Designing a minibinder against DinB

The binder covers a largely helical surface of DNA damage-inducible protein DinB from Schleiferiaceae, where nonpolar side chains mix with charged ones beside the target's C-terminal tail. Nothing here is measured: structures and outcomes alike are computed.

Target sequence: MHFKKPQPTDVPAFYQGYIASLPDGHVLNLMELGKKRMTDMLSSLEPKDLNTSYQAGKWTLAQVIRHVIDAETVFLYRALTMSRRDSTELPSFDENSWADSTALNAQLLSPSALLRDYLLIRNLSINTFSRMTVDELFFRGRASSFETCANDLAFIITGHEYHHLNVIGERYIKF

Starting binder, 65 residues: SRRRSAFIDAMPLFLAARPKARGEGKERLNDKFRKVQEVFKANPDDPALDGLIADFTAEANKALQ

The two are predicted to dock like this:
Amino acid sequence: MHFKKPQPTDVPAFYQGYIASLPDGHVLNLMELGKKRMTDMLSSLEPKDLNTSYQAGKWTLAQVIRHVIDAETVFLYRALTMSRRDSTELPSFDENSWADSTALNAQLLSPSALLRDYLLIRNLSINTFSRMTVDELFFRGRASSFETCANDLAFIITGHEYHHLNVIGERYIKF
Amino acid sequence: SRRRSAFIDAMPLFLAARPKARGEGKERLNDKFRKVQEVFKANPDDPALDGLIADFTAEANKALQ
Repeated sequence: MHFKKPQPTDVPAFYQGYIASLPDGHVLNLMELGKKRMTDMLSSLEPKDLNTSYQAGKWTLAQVIRHVIDAETVFLYRALTMSRRDSTELPSFDENSWADSTALNAQLLSPSALLRDYLLIRNLSINTFSRMTVDELFFRGRASSFETCANDLAFIITGHEYHHLNVIGERYIKF
Repeated sequence: SRRRSAFIDAMPLFLAARPKARGEGKERLNDKFRKVQEVFKANPDDPALDGLIADFTAEANKALQ
């Protein structure tokens, strides 16, 4: 198979925890599993769940989920760029500034908007990665002052989501 | 790990069962999921999670019937 789970030394320190926490398996299958998990969760959440946080100053659950969607969009763009053998340095993004901005637009944070936008980006990710050749997957480019490739970004997308699903279950579930 | 995956799978099950549980069944459901959360937070690889998640799952499935 084309994809290879990176070793910690193959990715920046910031991403190593996302990779280390992933179960074994084909990364596209892990993306499909993540899609099922997010869909099941979003289908069961009510607006009151989405509009609260576990602590003052922390993101609401809706902001966490929107962050997962927005971050996947950025990671997929980086993977696409590198798969085109474009070595242009790509910028970082300020996740707190973005979360603050999305909180000002309630249309982005409803259950239906979160579910629809999540499915759009996840399905595009699966289709995009599934069509990459080995050479496209492993072309080294730069983003956020780090060297990486589309292969590693597929695992980063999946691990980032897995991390946030754990945090949601641990801290965001109301009784 | 399989325990982390099992925890992530337990979360949507709780959310589905939560509006269906009644009376003492609601208290049991909440207490069992809370115990899973507490143990997971302390050690996501704790072997006790296997039994706690199974016990929670049985309660959630009862509420969904």

Each variant is built on and compared with the baseline, the best design so far. Substituted residues are always the binder's, and the partners they touch are the target's.

What is the expected effect of Ser1Thr + Leu15Gln + Asn30Ile? Ser1 grazes Ser21 and Tyr162, Leu15 rests against Met41, Leu45 and Ile173, and Asn30 meets Phe175.

Prediction: Expected to diminish binding greatly. No reliable placement emerges. Polar glutamine may suit leucine's nonpolar site poorly, though that substitution is not isolated.

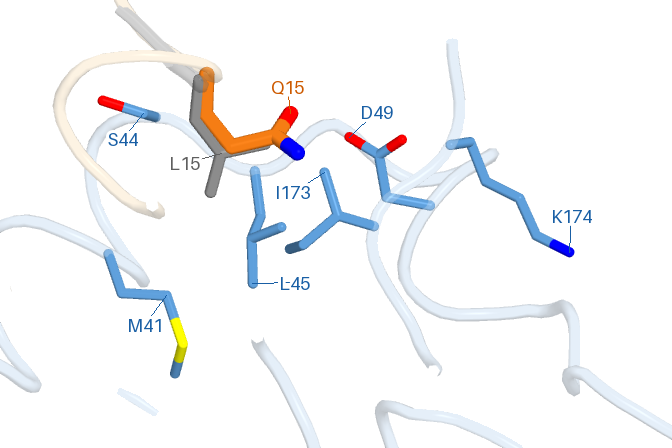
Leu15Gln, overlaid on the baseline pose near target Met41, Leu45 and Ile173, with the old side chain gray, the new orange and the target blue. Here and below, any dashes link polar atoms that lie close in one sampled model; the text counts only contacts that most of the models share.

Is complex formation favoured or disfavoured by Ser5Asp + Asp9Glu + Gln37Arg? Ser5 hydrogen-bonds to Tyr162, Asp9 pairs with target Arg37, and Gln37 bonds to Gly169's backbone and touches Phe175.

Prediction: Neither; formation is about the same. Both acids form salt bridges with target Arg37, while the new arginine meets Glu170, Phe175 and Ile173's backbone. The exchanges may balance, and none is kept.

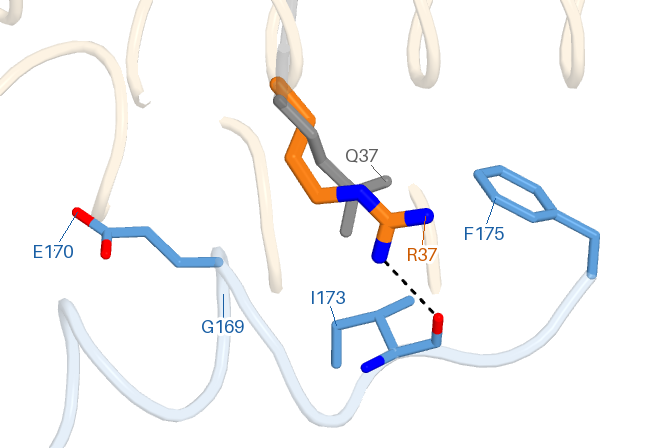
Gln37Arg beside target Gly169, Glu170, Ile173 and Phe175.

Good or bad for binding: Phe7Tyr + Phe33Gln? Phe7 lies over Gly169 and Glu170, and Phe33 against Ile173 and Phe175.

Prediction: Very bad, with no dependable bound arrangement. Both substitutions add polarity, which plausibly disrupts nonpolar packing.

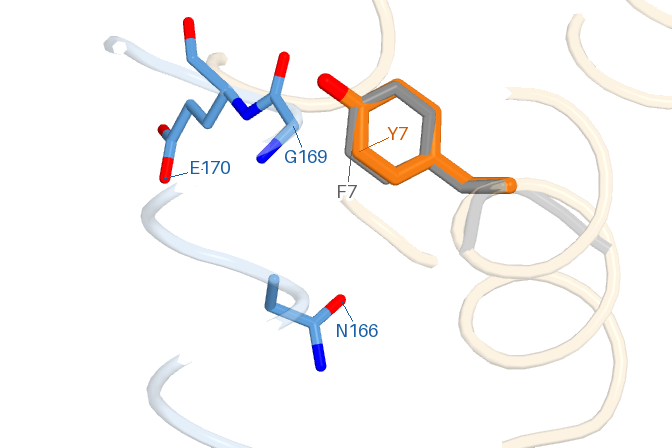
Phe7Tyr, overlaid on the baseline pose near target Asn166, Gly169 and Glu170.

How should Ser5Gln + Phe14Gln affect binding? On the binder's first helix, Ser5 bonds to Tyr162 and Phe14 covers Ile173 and Phe175.

Prediction: Expected to weaken it sharply. The binder's placement becomes uncertain, perhaps because the target's nonpolar tail loses an aromatic partner.

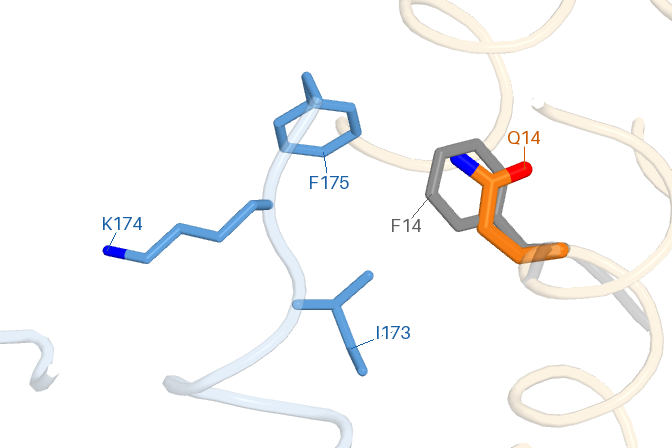
Phe14Gln, overlaid on the baseline pose near target Ile173 and Phe175.

Does Pro19Arg + Gln37Arg favour or disfavour the complex? Pro19 has no lasting partner, while Gln37 contacts Gly169 and Phe175.

Prediction: Favoured, and this becomes the baseline. Arg19 reaches Ser44, and binder Arg37 lies against Glu170 and Phe175 while bonding to Ile173's backbone. Removing a helical proline and placing positive charge near Glu170 may both help.

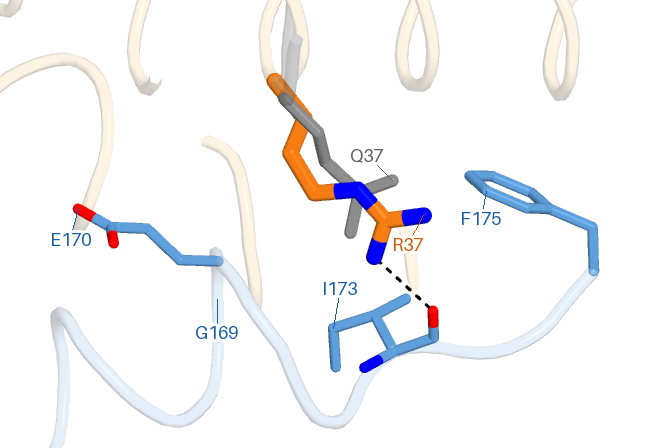
Gln37Arg among target Gly169, Glu170, Ile173 and Phe175.

Is Met11Ser + Arg19Ser + Arg37Ile good or bad for binding? Met11 nestles among Met41, Ile168, Gly169 and Ile173, and the arginines hold the contacts just described.

Prediction: Very bad. Ser11 only skims the target, Ser19 has no steady partner, and Ile37 lacks the bond to Ile173. Serine probably leaves methionine's nonpolar site underfilled.

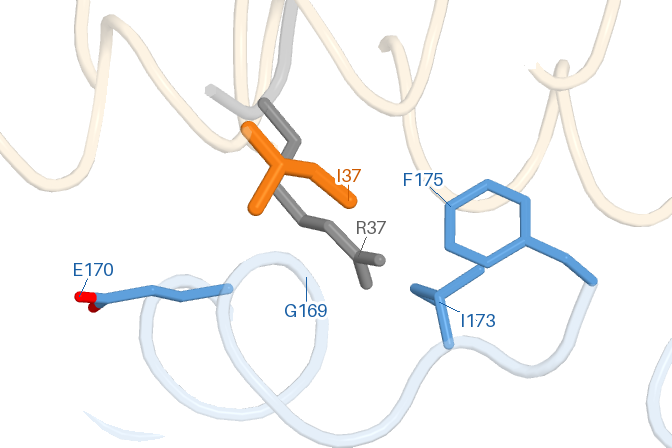
Arg37Ile beside target Glu170, Ile173 and Phe175.

What effect is expected from Phe7Tyr + Arg19Tyr? Phe7 covers Gly169 and Glu170, and Arg19 touches Ser44.

Prediction: Expected to diminish binding greatly. Tyr7 bonds to Gly169's backbone but leaves Glu170, and Tyr19 makes only glancing contacts. Both variants carrying Tyr7 fare poorly, suggesting, without proving, that its hydroxyl is unwelcome.

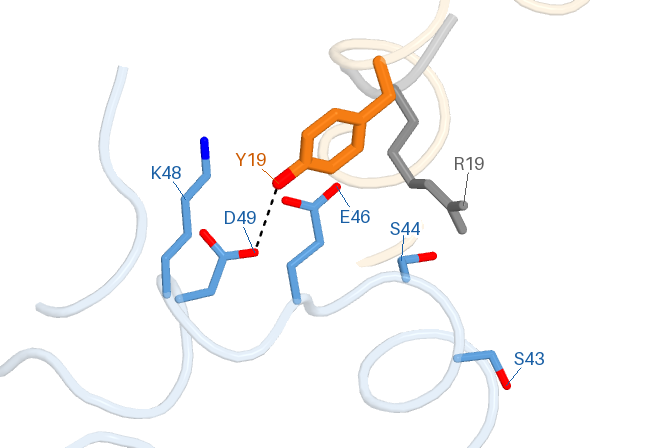
Arg19Tyr near target Ser44, Glu46 and Asp49.

Is the complex favoured or disfavoured by Ile8Met + Leu15Met + Ala16Ile? Ile8 contacts target Arg37, Tyr162, Leu165 and Asn166; Leu15 contacts Met41, Leu45 and Ile173; Ala16 brushes Ser44.

Prediction: Strongly disfavoured. The methionines keep the same partners, Ile16 meets Asp40, and binder Arg4 and Ser5 each lose a hydrogen bond. These modest changes explain little, although flexible methionines may fit less snugly.

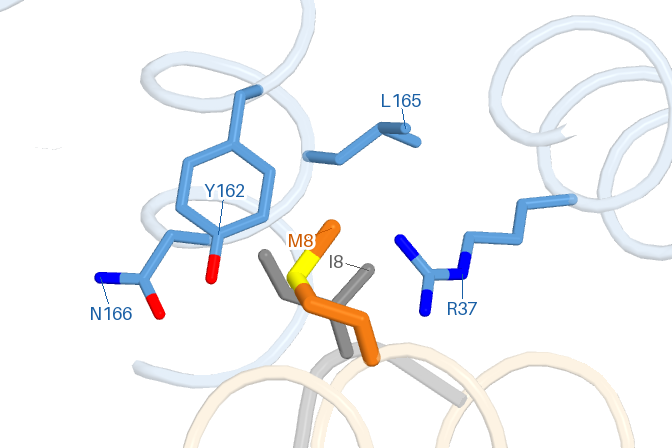
Ile8Met among target Arg37, Tyr162, Leu165 and Asn166.

Good or bad for binding: Ser5Gln + Met11Phe + Phe40Tyr? Ser5 bonds to Tyr162, Met11 sits among Met41, Ile168, Gly169 and Ile173, and Phe40 touches Asn166 and Glu170.

Prediction: Good, and all three carry forward. Gln5 meets Pro23 and Tyr162 and bonds to target Arg37, Phe11 keeps methionine's partners, and Tyr40 bonds to Asn166. Fuller packing and the new hydrogen bonds may share the credit.

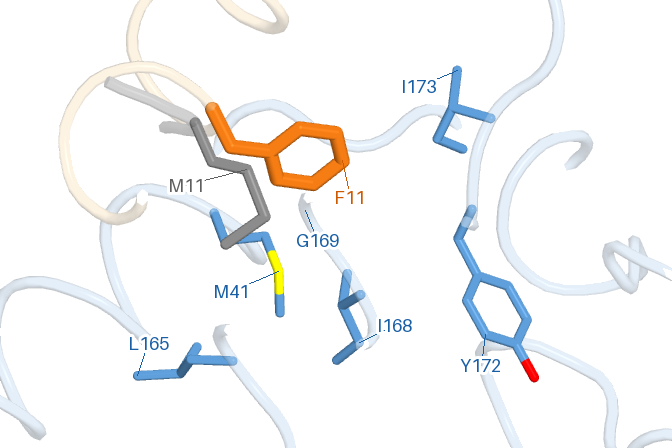
Met11Phe among target Met41, Ile168, Gly169 and Ile173.

What should Phe14Tyr + Ala16Pro do to binding? Phe14 now rests on Phe175, and Ala16 grazes Ser44.

Prediction: Expected to reduce it substantially. Tyr14 adds Ile173 and Pro16 meets Ser44, but binder Leu15 leaves Ser44 and Leu45. Proline lacks a backbone amide hydrogen and may distort the first helix.

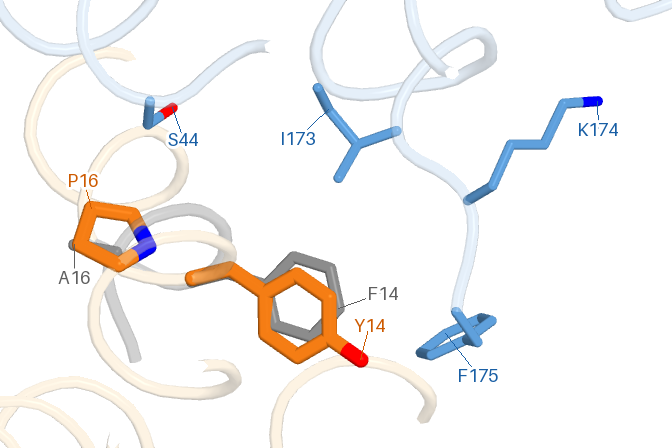
Phe14Tyr + Ala16Pro near target Ser44, Ile173 and Phe175.

Does Gln5Phe + Leu15Met + Ala16Leu favour or disfavour association? Gln5 contacts Pro23, Tyr162 and target Arg37; Leu15 contacts Met41, Ser44 and Leu45; Ala16 skims Ser44.

Prediction: Strongly disfavoured. Phe5 cannot keep the bond to target Arg37, and Met15 trades Met41 for Ile173. Leu16 reaches Asp40 as binder Pro12 loses it, which hints at crowding.

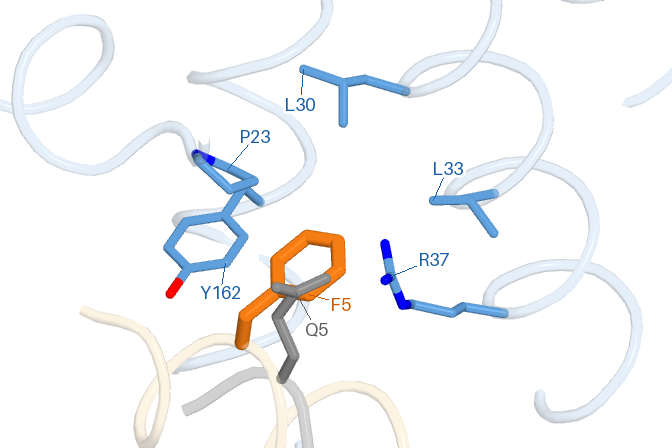
Gln5Phe beside target Pro23, Arg37 and Tyr162.

Is Phe11Ile + Arg34Asn + Tyr40Ala good or bad for binding? Phe11 spans Met41, Ile168, Gly169 and Ile173, Arg34 bonds to Phe175's backbone, and Tyr40 bonds to Asn166.

Prediction: Bad. Ile11 retains only Met41 and Gly169, and both hydrogen bonds disappear. The smaller side chains probably lack the necessary reach.

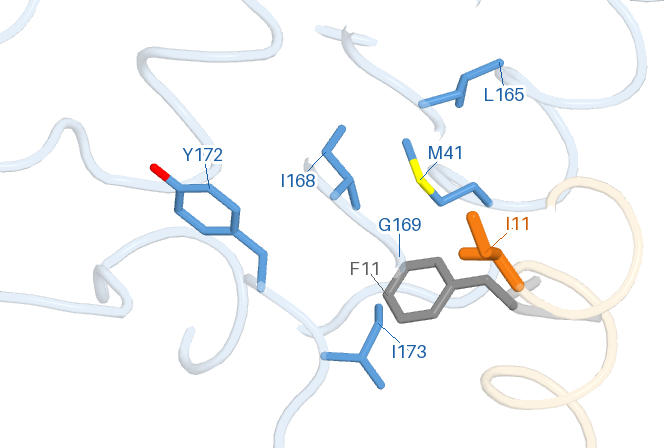
Phe11Ile among target Met41, Ile168, Gly169 and Ile173.

What is the expected effect of Ser1Gly + Leu15Phe? Ser1 lightly touches Tyr162, and Leu15 lies against Met41, Ser44 and Leu45.

Prediction: Expected to diminish binding greatly. The binder shifts, with Phe15 meeting Asp40, Met41 and Ile173 and binder Gln5 losing its partners. The ring may be too bulky for leucine's place.

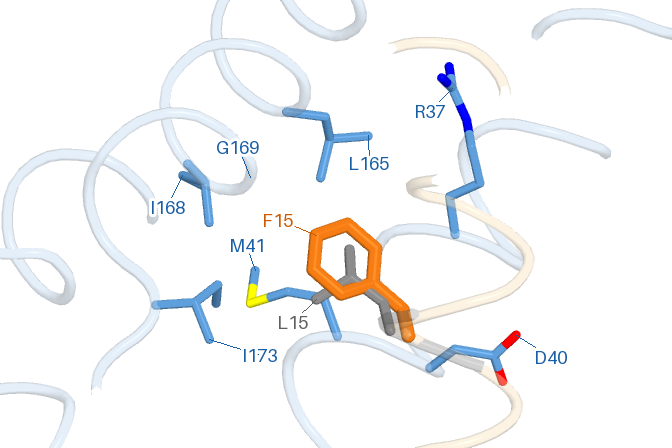
Leu15Phe near target Asp40, Met41 and Ile173, with the old binder overlaid on the new pose.

Is complex formation favoured or disfavoured by Gln5Ser + Pro12Ile? Gln5 contacts Pro23, Tyr162 and target Arg37, while Pro12 sits on Asp40 and Met41.

Prediction: Favoured, giving a new baseline. The restored Ser5 bonds to Tyr162 again, as does binder Ser1 for the first time, and Ile12 adds target Arg37 to proline's partners. Isoleucine may improve both packing and helix regularity, though its share is not isolated.

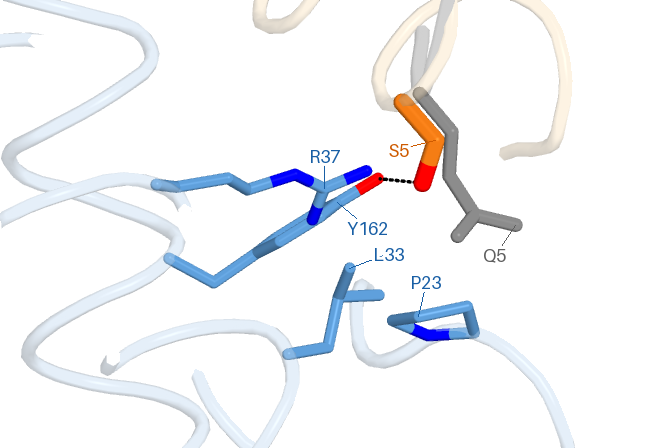
Gln5Ser beside target Pro23, Arg37 and Tyr162.

Good or bad for binding: Arg18Lys + Arg19Lys? Arg18 forms a salt bridge with Asp49, and Arg19 now just brushes Ser44 and Glu46.

Prediction: Neither good nor bad, so the baseline stays. Lys18 loses the bridge and Lys19 rests on Ser44. The bridge may contribute little as long as positive charge remains.

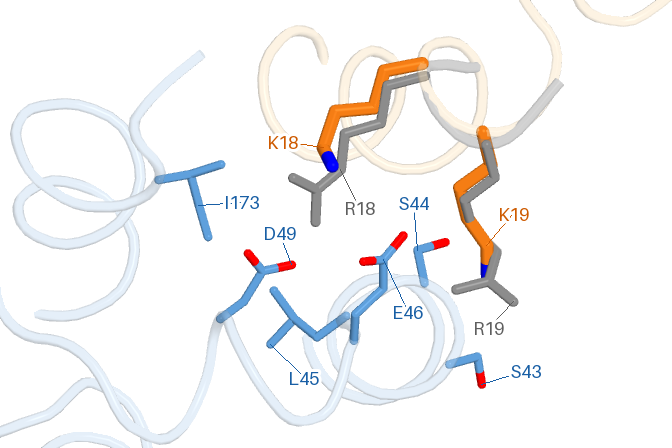
Arg18Lys + Arg19Lys near target Ser44, Glu46 and Asp49.

How should Ile12Gln + Ala16Tyr + Arg34Met affect binding? Ile12 covers target Arg37, Asp40 and Met41, Ala16 grazes Ser44, and Arg34 bonds to Phe175's backbone.

Prediction: Expected to weaken it sharply. Gln12 bonds to Met41's backbone but packs only against target Arg37, and Tyr16 gains nothing. Met34 and binder Arg37 lose bonds to the target's backbone, probably loosening the second helix's hold.

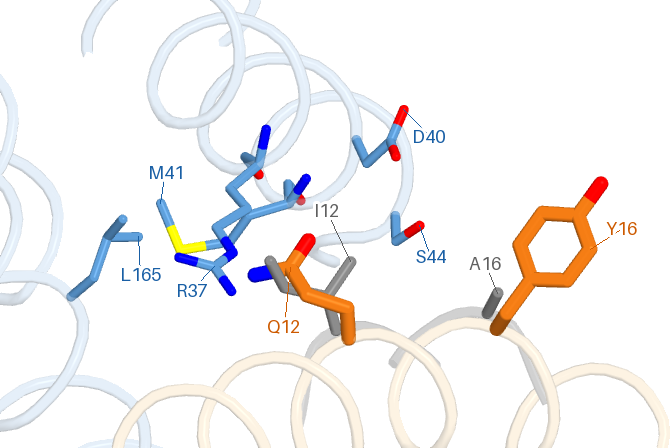
Ile12Gln + Ala16Tyr near target Arg37, Asp40, Met41 and Ser44.

Does Phe7Leu + Phe11Gln favour or disfavour the complex? Phe7 covers Gly169 and Glu170, and Phe11 contacts Met41, Ile168, Gly169 and Ile173.

Prediction: Strongly disfavoured. Leu7 hardly reaches the target, while Gln11 bonds to the backbones of Leu165 and Gly169 but leaves Met41 and Ile173. Those bonds apparently cannot replace the packing of two rings.

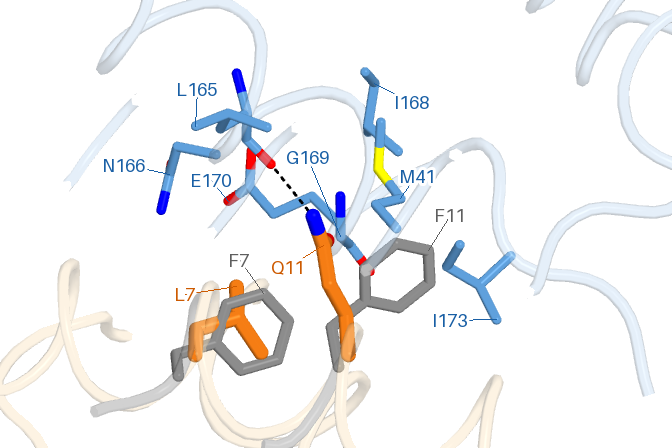
Phe7Leu + Phe11Gln near target Met41, Leu165, Gly169 and Ile173.

Is Arg19His + Lys41Tyr good or bad for binding? Arg19 skims Ser44 and Glu46, and Lys41 touches Glu170.

Prediction: Neither, and the baseline stays. His19 bonds to Glu46 and Ser44's backbone, and Tyr41 meets Glu170 and Arg171. The added contacts bring no clear gain, perhaps because water competes at the interface's edge.

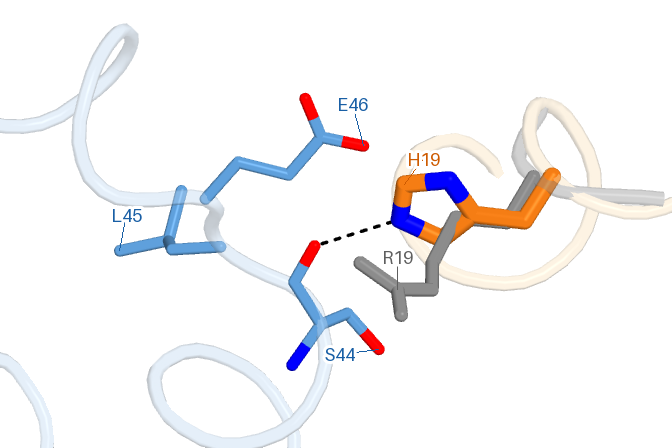
Arg19His beside target Ser44, Leu45 and Glu46.

The best design carries Met11Phe + Pro12Ile + Pro19Arg + Gln37Arg + Phe40Tyr. Its interface is confidently modelled, and it is predicted to be far better than the start.

Final sequence: SRRRSAFIDAFILFLAARRKARGEGKERLNDKFRKVREVYKANPDDPALDGLIADFTAEANKALQ

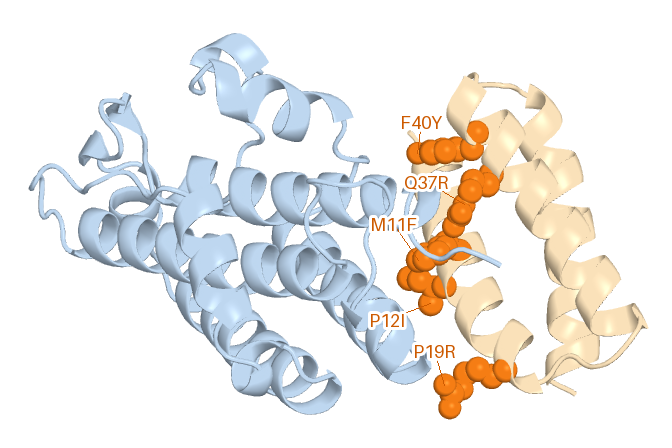
The final complex, with the target pale blue, the binder pale orange and side chains that differ from the start as orange spheres.

Against this target, the predictions favour a nonpolar face on the binder's first helix: Phe7 over Gly169, Ile8 against Tyr162 and Leu165, Phe11 between Met41 and Ile173, Ile12 beside Met41, and Leu15 against Leu45. Binder Phe14 and Phe33 supply aromatic partners for target Phe175. Around this core, the favoured polar links join binder Ser5 to Tyr162, Asp9 to target Arg37, Tyr40 to Asn166, and binder Arg34 and Arg37 to the target's C-terminal backbone. Binder positions 18, 19 and 41 appear more tolerant.

Since every variant combines substitutions, the cautions are inferences. The predictions argue against making the nonpolar face smaller or more polar, replacing Leu15, or putting proline or a bulky residue at binder position 16.